Nanobody substitutions against the Repressor domain protein

A proline, set in a strand among valines, a leucine and a cysteine, is the most distinctive residue of this site on the Repressor domain protein. The binder is a nanobody of 122 residues. All structures are modelled, and every effect on binding described here comes from calculation rather than experiment.

Target sequence: MTENNKTMVTVFESKDFGKVRTVDIDNKIYFCGSDVAKALGYSRPADAITSHCKGVCVLPTPSAGGVQKTKFISEGDVYRLIAHSKLPSAERFESWIFDEVLPTIHKTGSYIAAGSEKTMN

Starting nanobody: QVQLVESGGGSVQAGGSLRLSCAASGSISGIIVMGWYRQAPGKQRELVAAIWGDGEPDYADFVKGRFTISRDNAKNTVYLQMNSLKPEDTAVYYCKAEAVRRIGKPDDYDYWGQGTQVTVSS

Predicted starting complex, target first:
Amino acid sequence: MTENNKTMVTVFESKDFGKVRTVDIDNKIYFCGSDVAKALGYSRPADAITSHCKGVCVLPTPSAGGVQKTKFISEGDVYRLIAHSKLPSAERFESWIFDEVLPTIHKTGSYIAAGSEKTMN
Amino acid sequence: QVQLVESGGGSVQAGGSLRLSCAASGSISGIIVMGWYRQAPGKQRELVAAIWGDGEPDYADFVKGRFTISRDNAKNTVYLQMNSLKPEDTAVYYCKAEAVRRIGKPDDYDYWGQGTQVTVSS
Repeated sequence: MTENNKTMVTVFESKDFGKVRTVDIDNKIYFCGSDVAKALGYSRPADAITSHCKGVCVLPTPSAGGVQKTKFISEGDVYRLIAHSKLPSAERFESWIFDEVLPTIHKTGSYIAAGSEKTMN
Repeated sequence: QVQLVESGGGSVQAGGSLRLSCAASGSISGIIVMGWYRQAPGKQRELVAAIWGDGEPDYADFVKGRFTISRDNAKNTVYLQMNSLKPEDTAVYYCKAEAVRRIGKPDDYDYWGQGTQVTVSS
């Protein structure tokens, strides 16, 4: 267990799409599958993840009841969910993720602070 | 993988204290959270306390204020200081470590110790 390799959940929020949790696992960015599926209007997020996603990781996250297992999907899986979404807003969601969220993560990764907490806008 | 060895259990009277230890070895770099769970006879295993990689603790409501979870990174060991013990704290206490699980891999990434008995007499 090292501070340098620990997994940190970073939350991005949009008034249109709500909160989307992200995490860095082995220098790759993953997204909370249910957050993405809900933002893209899937009525059954778990089924959408099972049907369309290929790079799923499961990791523990804090919850009100303690520790829960949460599915995170790869960047490619976000594209797969966008491609299968029927919402007109899927193009705006894609732009938010790839024009704002990912670039913000790359800038923050260049300035890894002594503290491990991050707040992203 | 990961091996977890618990110690520190035993019998005490109500109001007493015990300190549990859980030493982790093996491929420990991927562990995200470690914690203590307990199981009384006839009951389901329940979370007692967890400590995350950044050192932040979480406590179950029933033990907050009486127990303290901590970690010594140099020894890869997690501790549970249990004070003001009550007879209802009697249970087998299990250490758990949780890592990232990649779907499609056969391995279980939840690791459990063998458990240590805590018995609190009234």

Numbering runs sequentially along each chain, without an antibody scheme. In the starting model, the binder's Ile32, Val33, Trp52 and Glu98 surround that proline, the target's Pro60. The binder's CDR3 lies along target residues 56 to 58, and its Glu98 and Asp110 form salt bridges with the target's Lys69. Each variant is compared with the current lead, initially this design.

1. Proline in place of Val100, in CDR3, is predicted to be harmful. The valine packs against the target's Ile25 and Cys57, whereas the variant finds no reliable binding position. Proline restricts the backbone and may distort the loop where it meets the target strand.

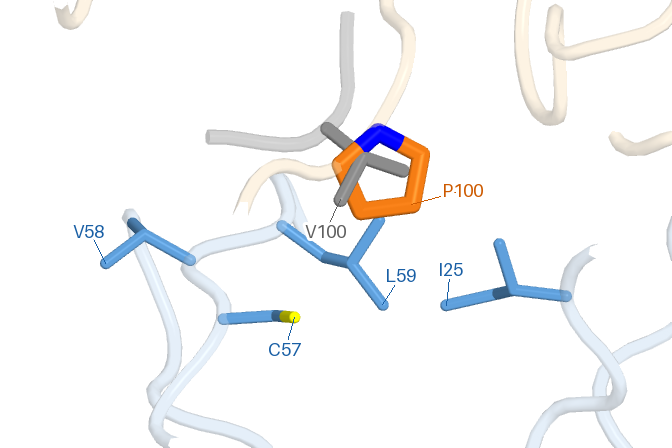
Proline in place of Val100 near the target's Ile25 and Cys57, with the old side chain gray, the new one orange and target residues blue. These views use one predicted model apiece and draw its polar contacts as dashes; the text goes by what most predictions agree on, which may be fewer bonds.

2. Proline in place of Asp58, in CDR2, is also harmful in the prediction. The aspartate only grazes the target's Pro62, yet the variant cannot be placed with confidence. So small a contact hardly explains this, and strain in the binder's own backbone seems more likely.

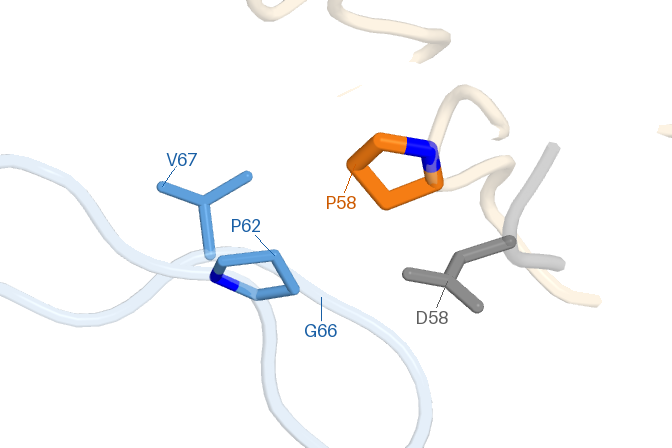
Proline in place of Asp58, with the target's Pro62, Gly66 and Val67.

3. Phenylalanine in place of Arg102, in CDR3, is predicted to be helpful, and this variant becomes the current lead. The arginine forms a salt bridge with the target's Asp26, hydrogen bonds to its Tyr30 and rests on its Cys57. In a shifted pose, the ring gives up both polar bonds and packs on Tyr30 and Cys57, suggesting that nonpolar cover is worth more here.

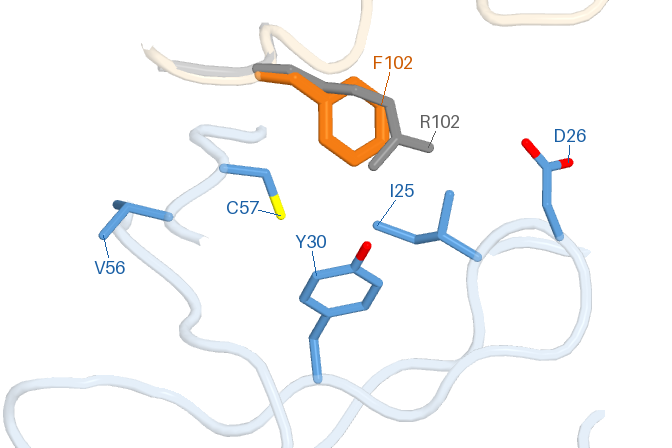
Phenylalanine in place of Arg102, with the target's Asp26, Tyr30 and Cys57.

4. Phenylalanine in place of Trp52 and serine in place of Gly53, both in CDR2, are together predicted to be harmful. The smaller ring still meets the target's Thr61, Pro62 and Val67 but loses Pro60, while the serine just brushes the target's Thr7. The pose moves, the binder's Asp58 gains a hydrogen bond to the backbone of the target's Gly66, and its Ile103 leaves the target's Val58. The lost packing may matter, but neither substitution is isolated.

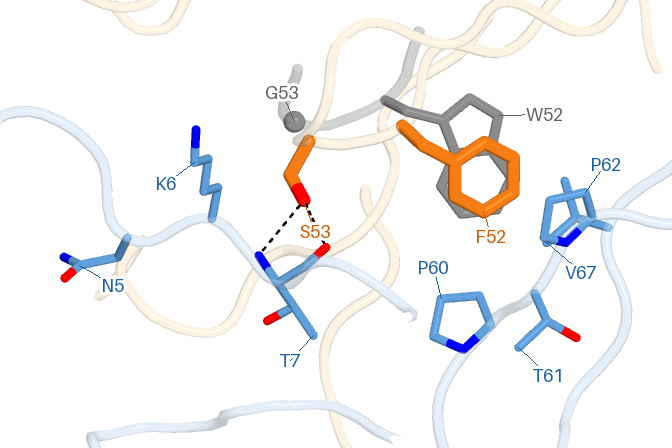
Phenylalanine in place of Trp52 and serine in place of Gly53, with the target's Thr7, Pro60 and Pro62.

5. With glutamine in place of Glu98 and valine in place of Ala99, the predicted effect is very harmful. No dependable pose remains. Glutamine cannot reproduce the glutamate's salt bridge with the target's Lys69, and valine adds bulk where the alanine lightly touches the target's Val58 and Pro60. Either CDR3 change could be responsible.

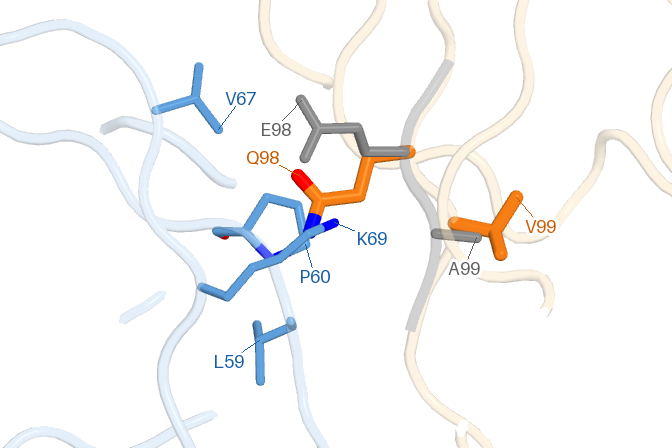
Glutamine in place of Glu98 and valine in place of Ala99, overlaid on the earlier pose near the target's Pro60 and Lys69.

6. Alanine in place of Asp58 is predicted to be helpful and is carried forward. Where the aspartate now skims the target's Gly66, the alanine packs against it. The pose shifts, and the binder's Trp52 gains a hydrogen bond to the backbone of the target's Pro60, although packing on the target's Leu59, Tyr30 and Lys69 is reduced. A small uncharged group plausibly allows a closer approach without the backbone restriction of proline.

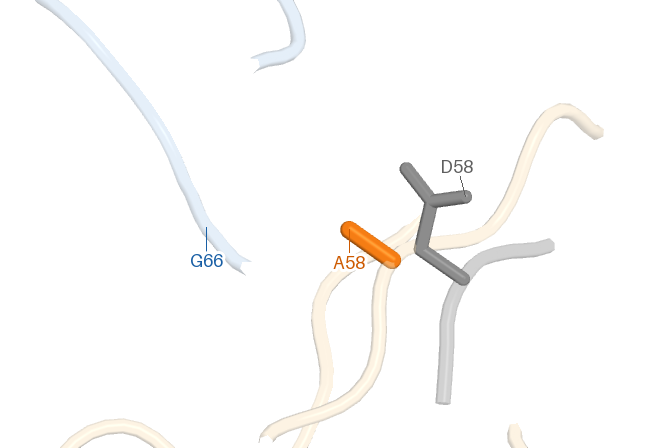
Alanine in place of Asp58, beside the target's Gly66.

7. Glutamate in place of Ile103, in CDR3, is predicted to be harmful. It keeps the backbone hydrogen bond and packing with the target's Val56, but trades contact with the target's Val58 for a salt bridge to its Lys71. Although the binder's Arg101 and Phe102 gain some packing, the new charge pair apparently does not replace the isoleucine's fit against both valines.

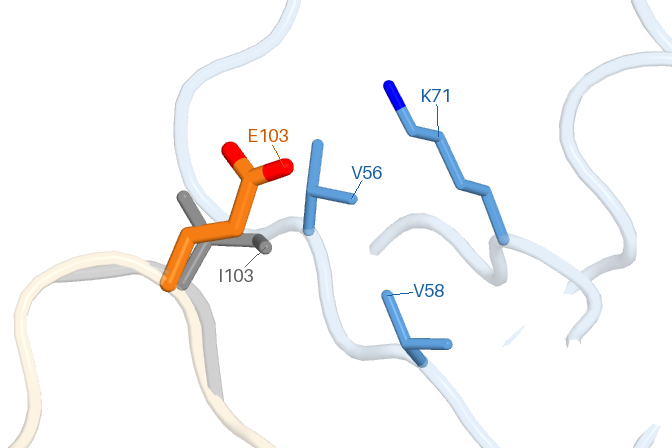
Glutamate in place of Ile103, with the target's Val56, Val58 and Lys71.

8. Arginine in place of Gly30, in CDR1, together with aspartate in place of Gly53, is helpful by prediction, and both enter the current lead. Neither glycine makes much contact. The aspartate hydrogen bonds to the target's Thr7, including its backbone, the arginine grazes the target's Asn5, and the binder's Val100 gains the target's Leu59. The hydrogen bonds offer a likely explanation, though the two contributions cannot be separated.

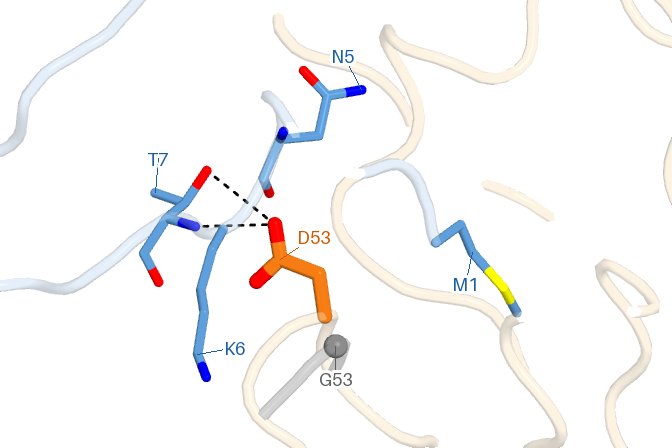
Aspartate in place of Gly53, with the target's Asn5, Lys6 and Thr7.

9. Tryptophan in place of Glu56, in CDR2, and tyrosine in place of Glu98 are predicted to be very harmful as a pair. The tyrosine packs on the target's Pro60, Val67 and Lys69 but forfeits the salt bridge, and position 56 exchanges the target's Pro62 for its Lys118. In the altered pose, the binder's Trp52 finds other partners while losing the target's Pro60 and Val67. The added bulk may displace this central contact.

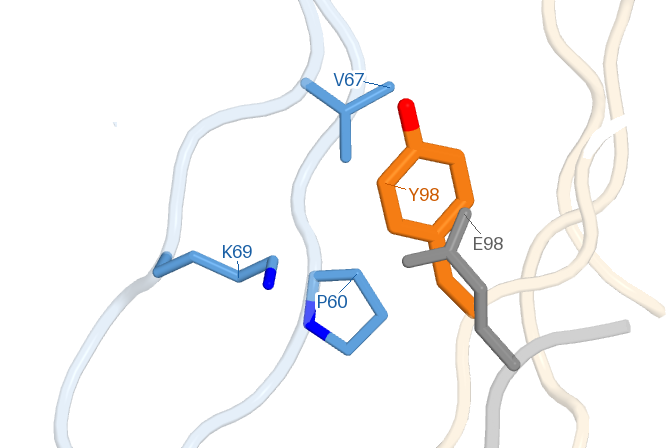
Tyrosine in place of Glu98, with the target's Pro60, Val67 and Lys69.

10. For glutamine in place of Phe102, the prediction is very harmful. The ring by now lies on the target's Ile25 and Cys57, and without it the model yields no trustworthy pose. Glutamine presumably offers neither the nonpolar face of phenylalanine nor the salt bridge of the original arginine.

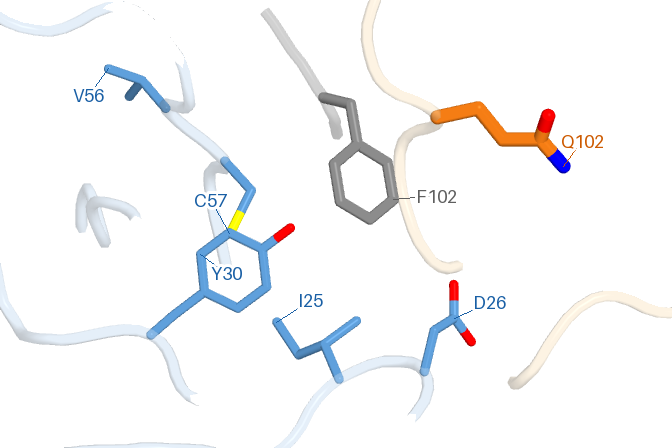
Glutamine in place of Phe102, overlaid on the earlier pose near the target's Ile25 and Cys57.

11. Threonine in place of Arg101 with leucine in place of Ile103 is predicted to be very harmful. Position 101, in CDR3, keeps its backbone hydrogen bond to the target's Val58. The leucine, however, loses its own bond to the target's Val56 and nearly all packing on the two valines. Branching may therefore matter as well as hydrophobicity, though the threonine could share the blame.

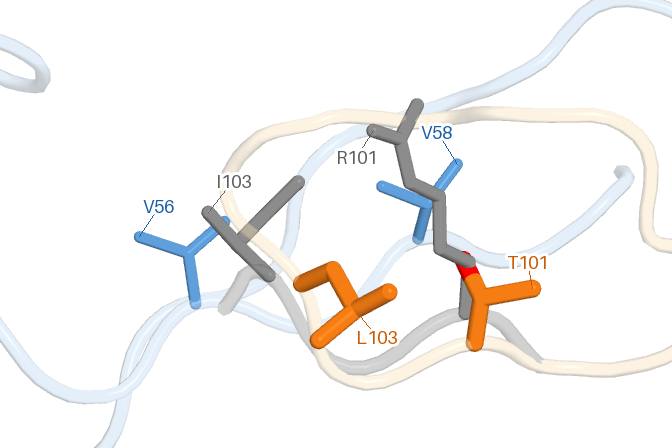
Threonine in place of Arg101 and leucine in place of Ile103, with the target's Val56 and Val58.

12. Arginine in place of Ile32, in CDR1, and tyrosine in place of Phe102 give a very harmful predicted result. The variant has no convincing pose. A long charged chain probably suits the isoleucine's place against the target's Thr7 and Pro60 poorly, but the hydroxyl added near its Ile25 and Cys57 may also contribute.

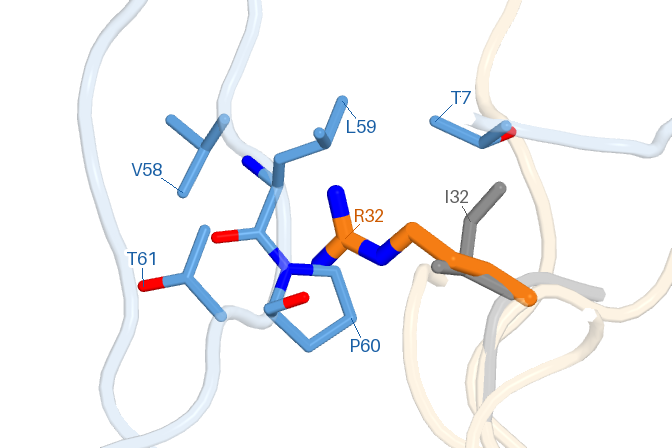
Arginine in place of Ile32, overlaid on the earlier pose near the target's Thr7 and Pro60.

13. Tyrosine in place of Asp54, in CDR2, combined with threonine in place of Val100, is predicted to be harmful. The tyrosine reaches the target's Lys6, Thr7 and Met8 from a previously idle position. The threonine retains the target's Cys57 and Leu59 but loses its Ile25. Exchanging a methyl for a hydroxyl on this nonpolar patch may outweigh the new contacts.

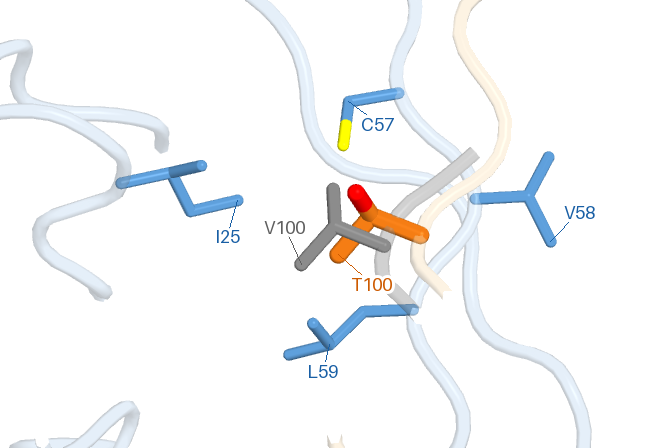
Threonine in place of Val100, with the target's Ile25, Cys57 and Leu59.

14. Glycine in place of Ile28, in CDR1, and glutamine in place of Ile103 are jointly predicted to be very harmful. Position 28 has no lasting contact before or after. The pose changes and position 103 lets go of the target's Val56 and Val58, which is the more evident cause, although glycine could also loosen CDR1.

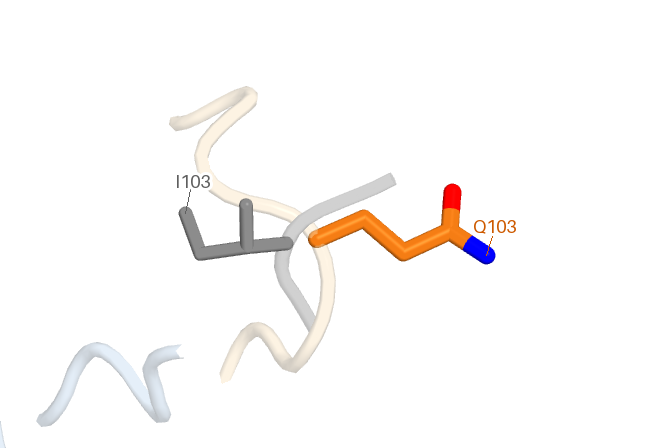
Glutamine in place of Ile103, with the old binder laid onto the new pose and no target residue close enough to draw.

15. Isoleucine in place of Val100 and leucine in place of Arg101 prove very harmful in the model. The backbone hydrogen bond from position 101 to the target's Val58 survives, but the isoleucine touches only the target's Ile25, losing Cys57 and Leu59. The extra carbon may fit badly, or the arginine may have a role that the contacts do not reveal.

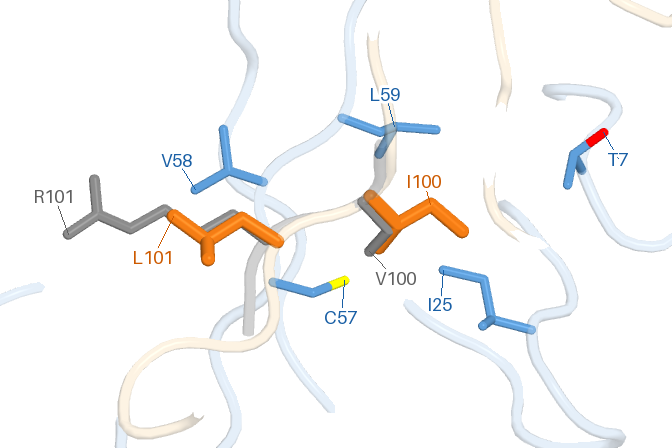
Isoleucine in place of Val100 and leucine in place of Arg101, with the target's Ile25, Cys57 and Val58.

16. Threonine in place of Ile28 and tryptophan in place of Tyr109, in CDR3, are predicted to be harmful. Neither new residue holds a contact, and only the tyrosine's faint touch on the target's Lys69 is lost directly. The effect may be indirect, since the binder's Val100 leaves the target's Cys57 and its Phe102 leaves the target's Ile25.

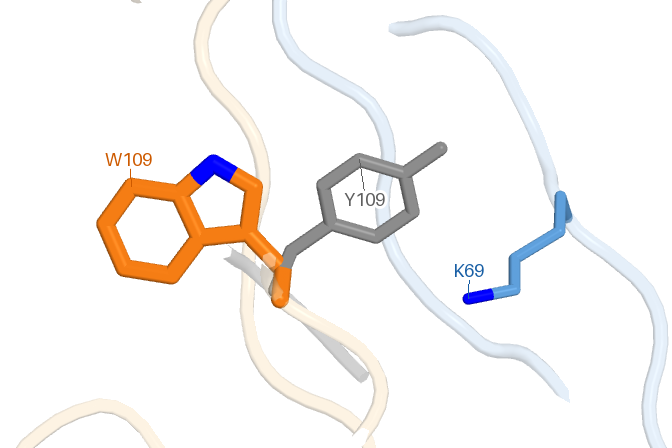
Tryptophan in place of Tyr109, near the target's Lys69.

17. Valine in place of Ile32 with glutamate in place of Asp110, in CDR3, is predicted to be helpful, and the current lead takes both. The valine keeps the target's Pro60 and exchanges its Thr7 for Leu59, which the binder's Val100 releases. The longer acid preserves the salt bridge with the target's Lys69, although the binder's Lys96 now brings a like charge close to it. These mixed changes do not clearly explain the gain.

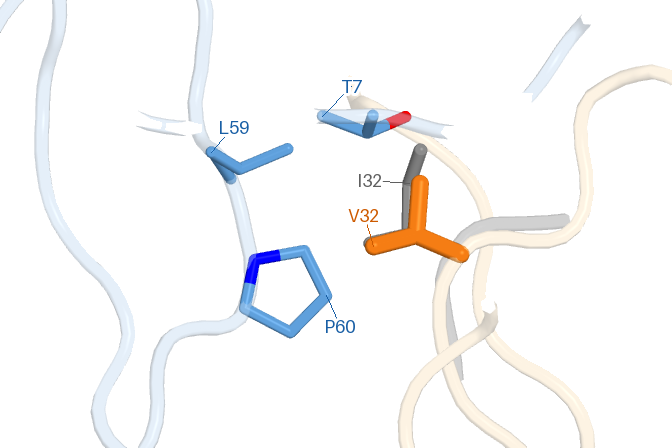
Valine in place of Ile32, with the target's Thr7, Leu59 and Pro60.

18. Arginine in place of Val32 and leucine in place of Ile103 are predicted to be very harmful. The model no longer settles on a pose. The substitutions alter the packing on the target's Leu59 and Pro60 and on its Val56 and Val58 at once. Each also appears in an earlier unfavorable pair, but neither is tested alone.

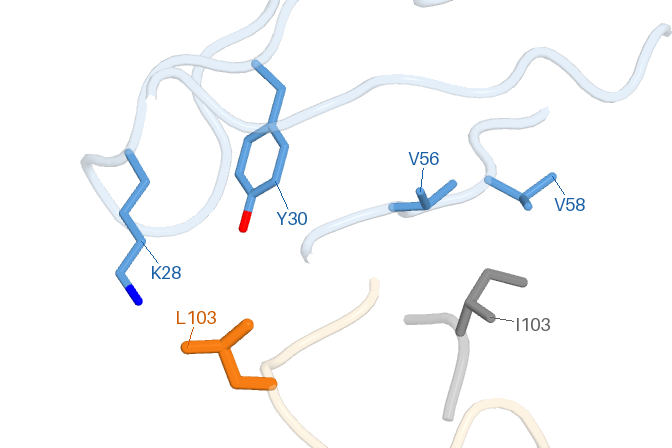
Leucine in place of Ile103, overlaid on the earlier pose near the target's Val56 and Val58.

The best design overall is variant 17, which carries Arg30, Val32, Asp53, Ala58, Phe102 and Glu110. It is predicted to bind far better than the starting nanobody, with moderate confidence in the modelled interface.

Final nanobody: QVQLVESGGGSVQAGGSLRLSCAASGSISRIVVMGWYRQAPGKQRELVAAIWDDGEPAYADFVKGRFTISRDNAKNTVYLQMNSLKPEDTAVYYCKAEAVRFIGKPDDYEYWGQGTQVTVSS

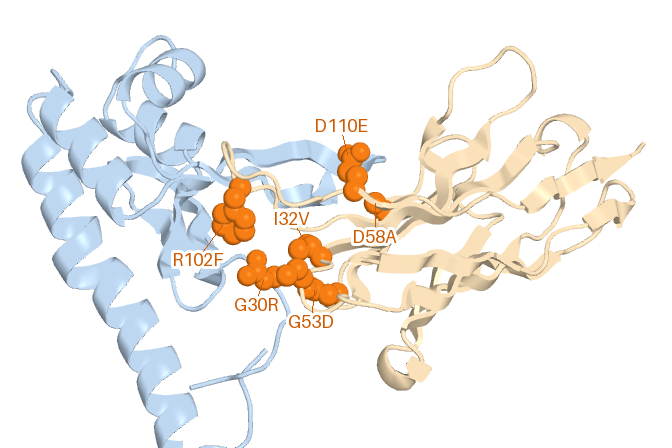
The final complex, with the target pale blue, the binder pale orange and side chains that differ from the start as orange spheres.

The predictions favor a binder that follows the target strand from Val56 to Pro62 with closely fitted, largely nonpolar side chains. Binder positions 101 and 103 supply backbone hydrogen bonds, Ile103 covers the target's two valines, and Val100 and Phe102 cover its Ile25 and Cys57. Around the target's Pro60, the preferred arrangement has the broad ring of Trp52 and compact valines at binder positions 32 and 33, with a small alanine at 58 against the target's Gly66. Polar contacts border this core: acids at binder positions 98 and 110 face the target's Lys69, Asp53 bonds to the target's Thr7, and in the final model Arg30 pairs with the target's Asp26.

The predictions disfavor proline at binder positions 58 and 100, glutamine at 102 and glutamate at 103. On the weaker evidence of paired substitutions, they also argue against arginine at 32, a smaller ring at 52, loss of the acid at 98, and even close relatives of Val100 and Ile103.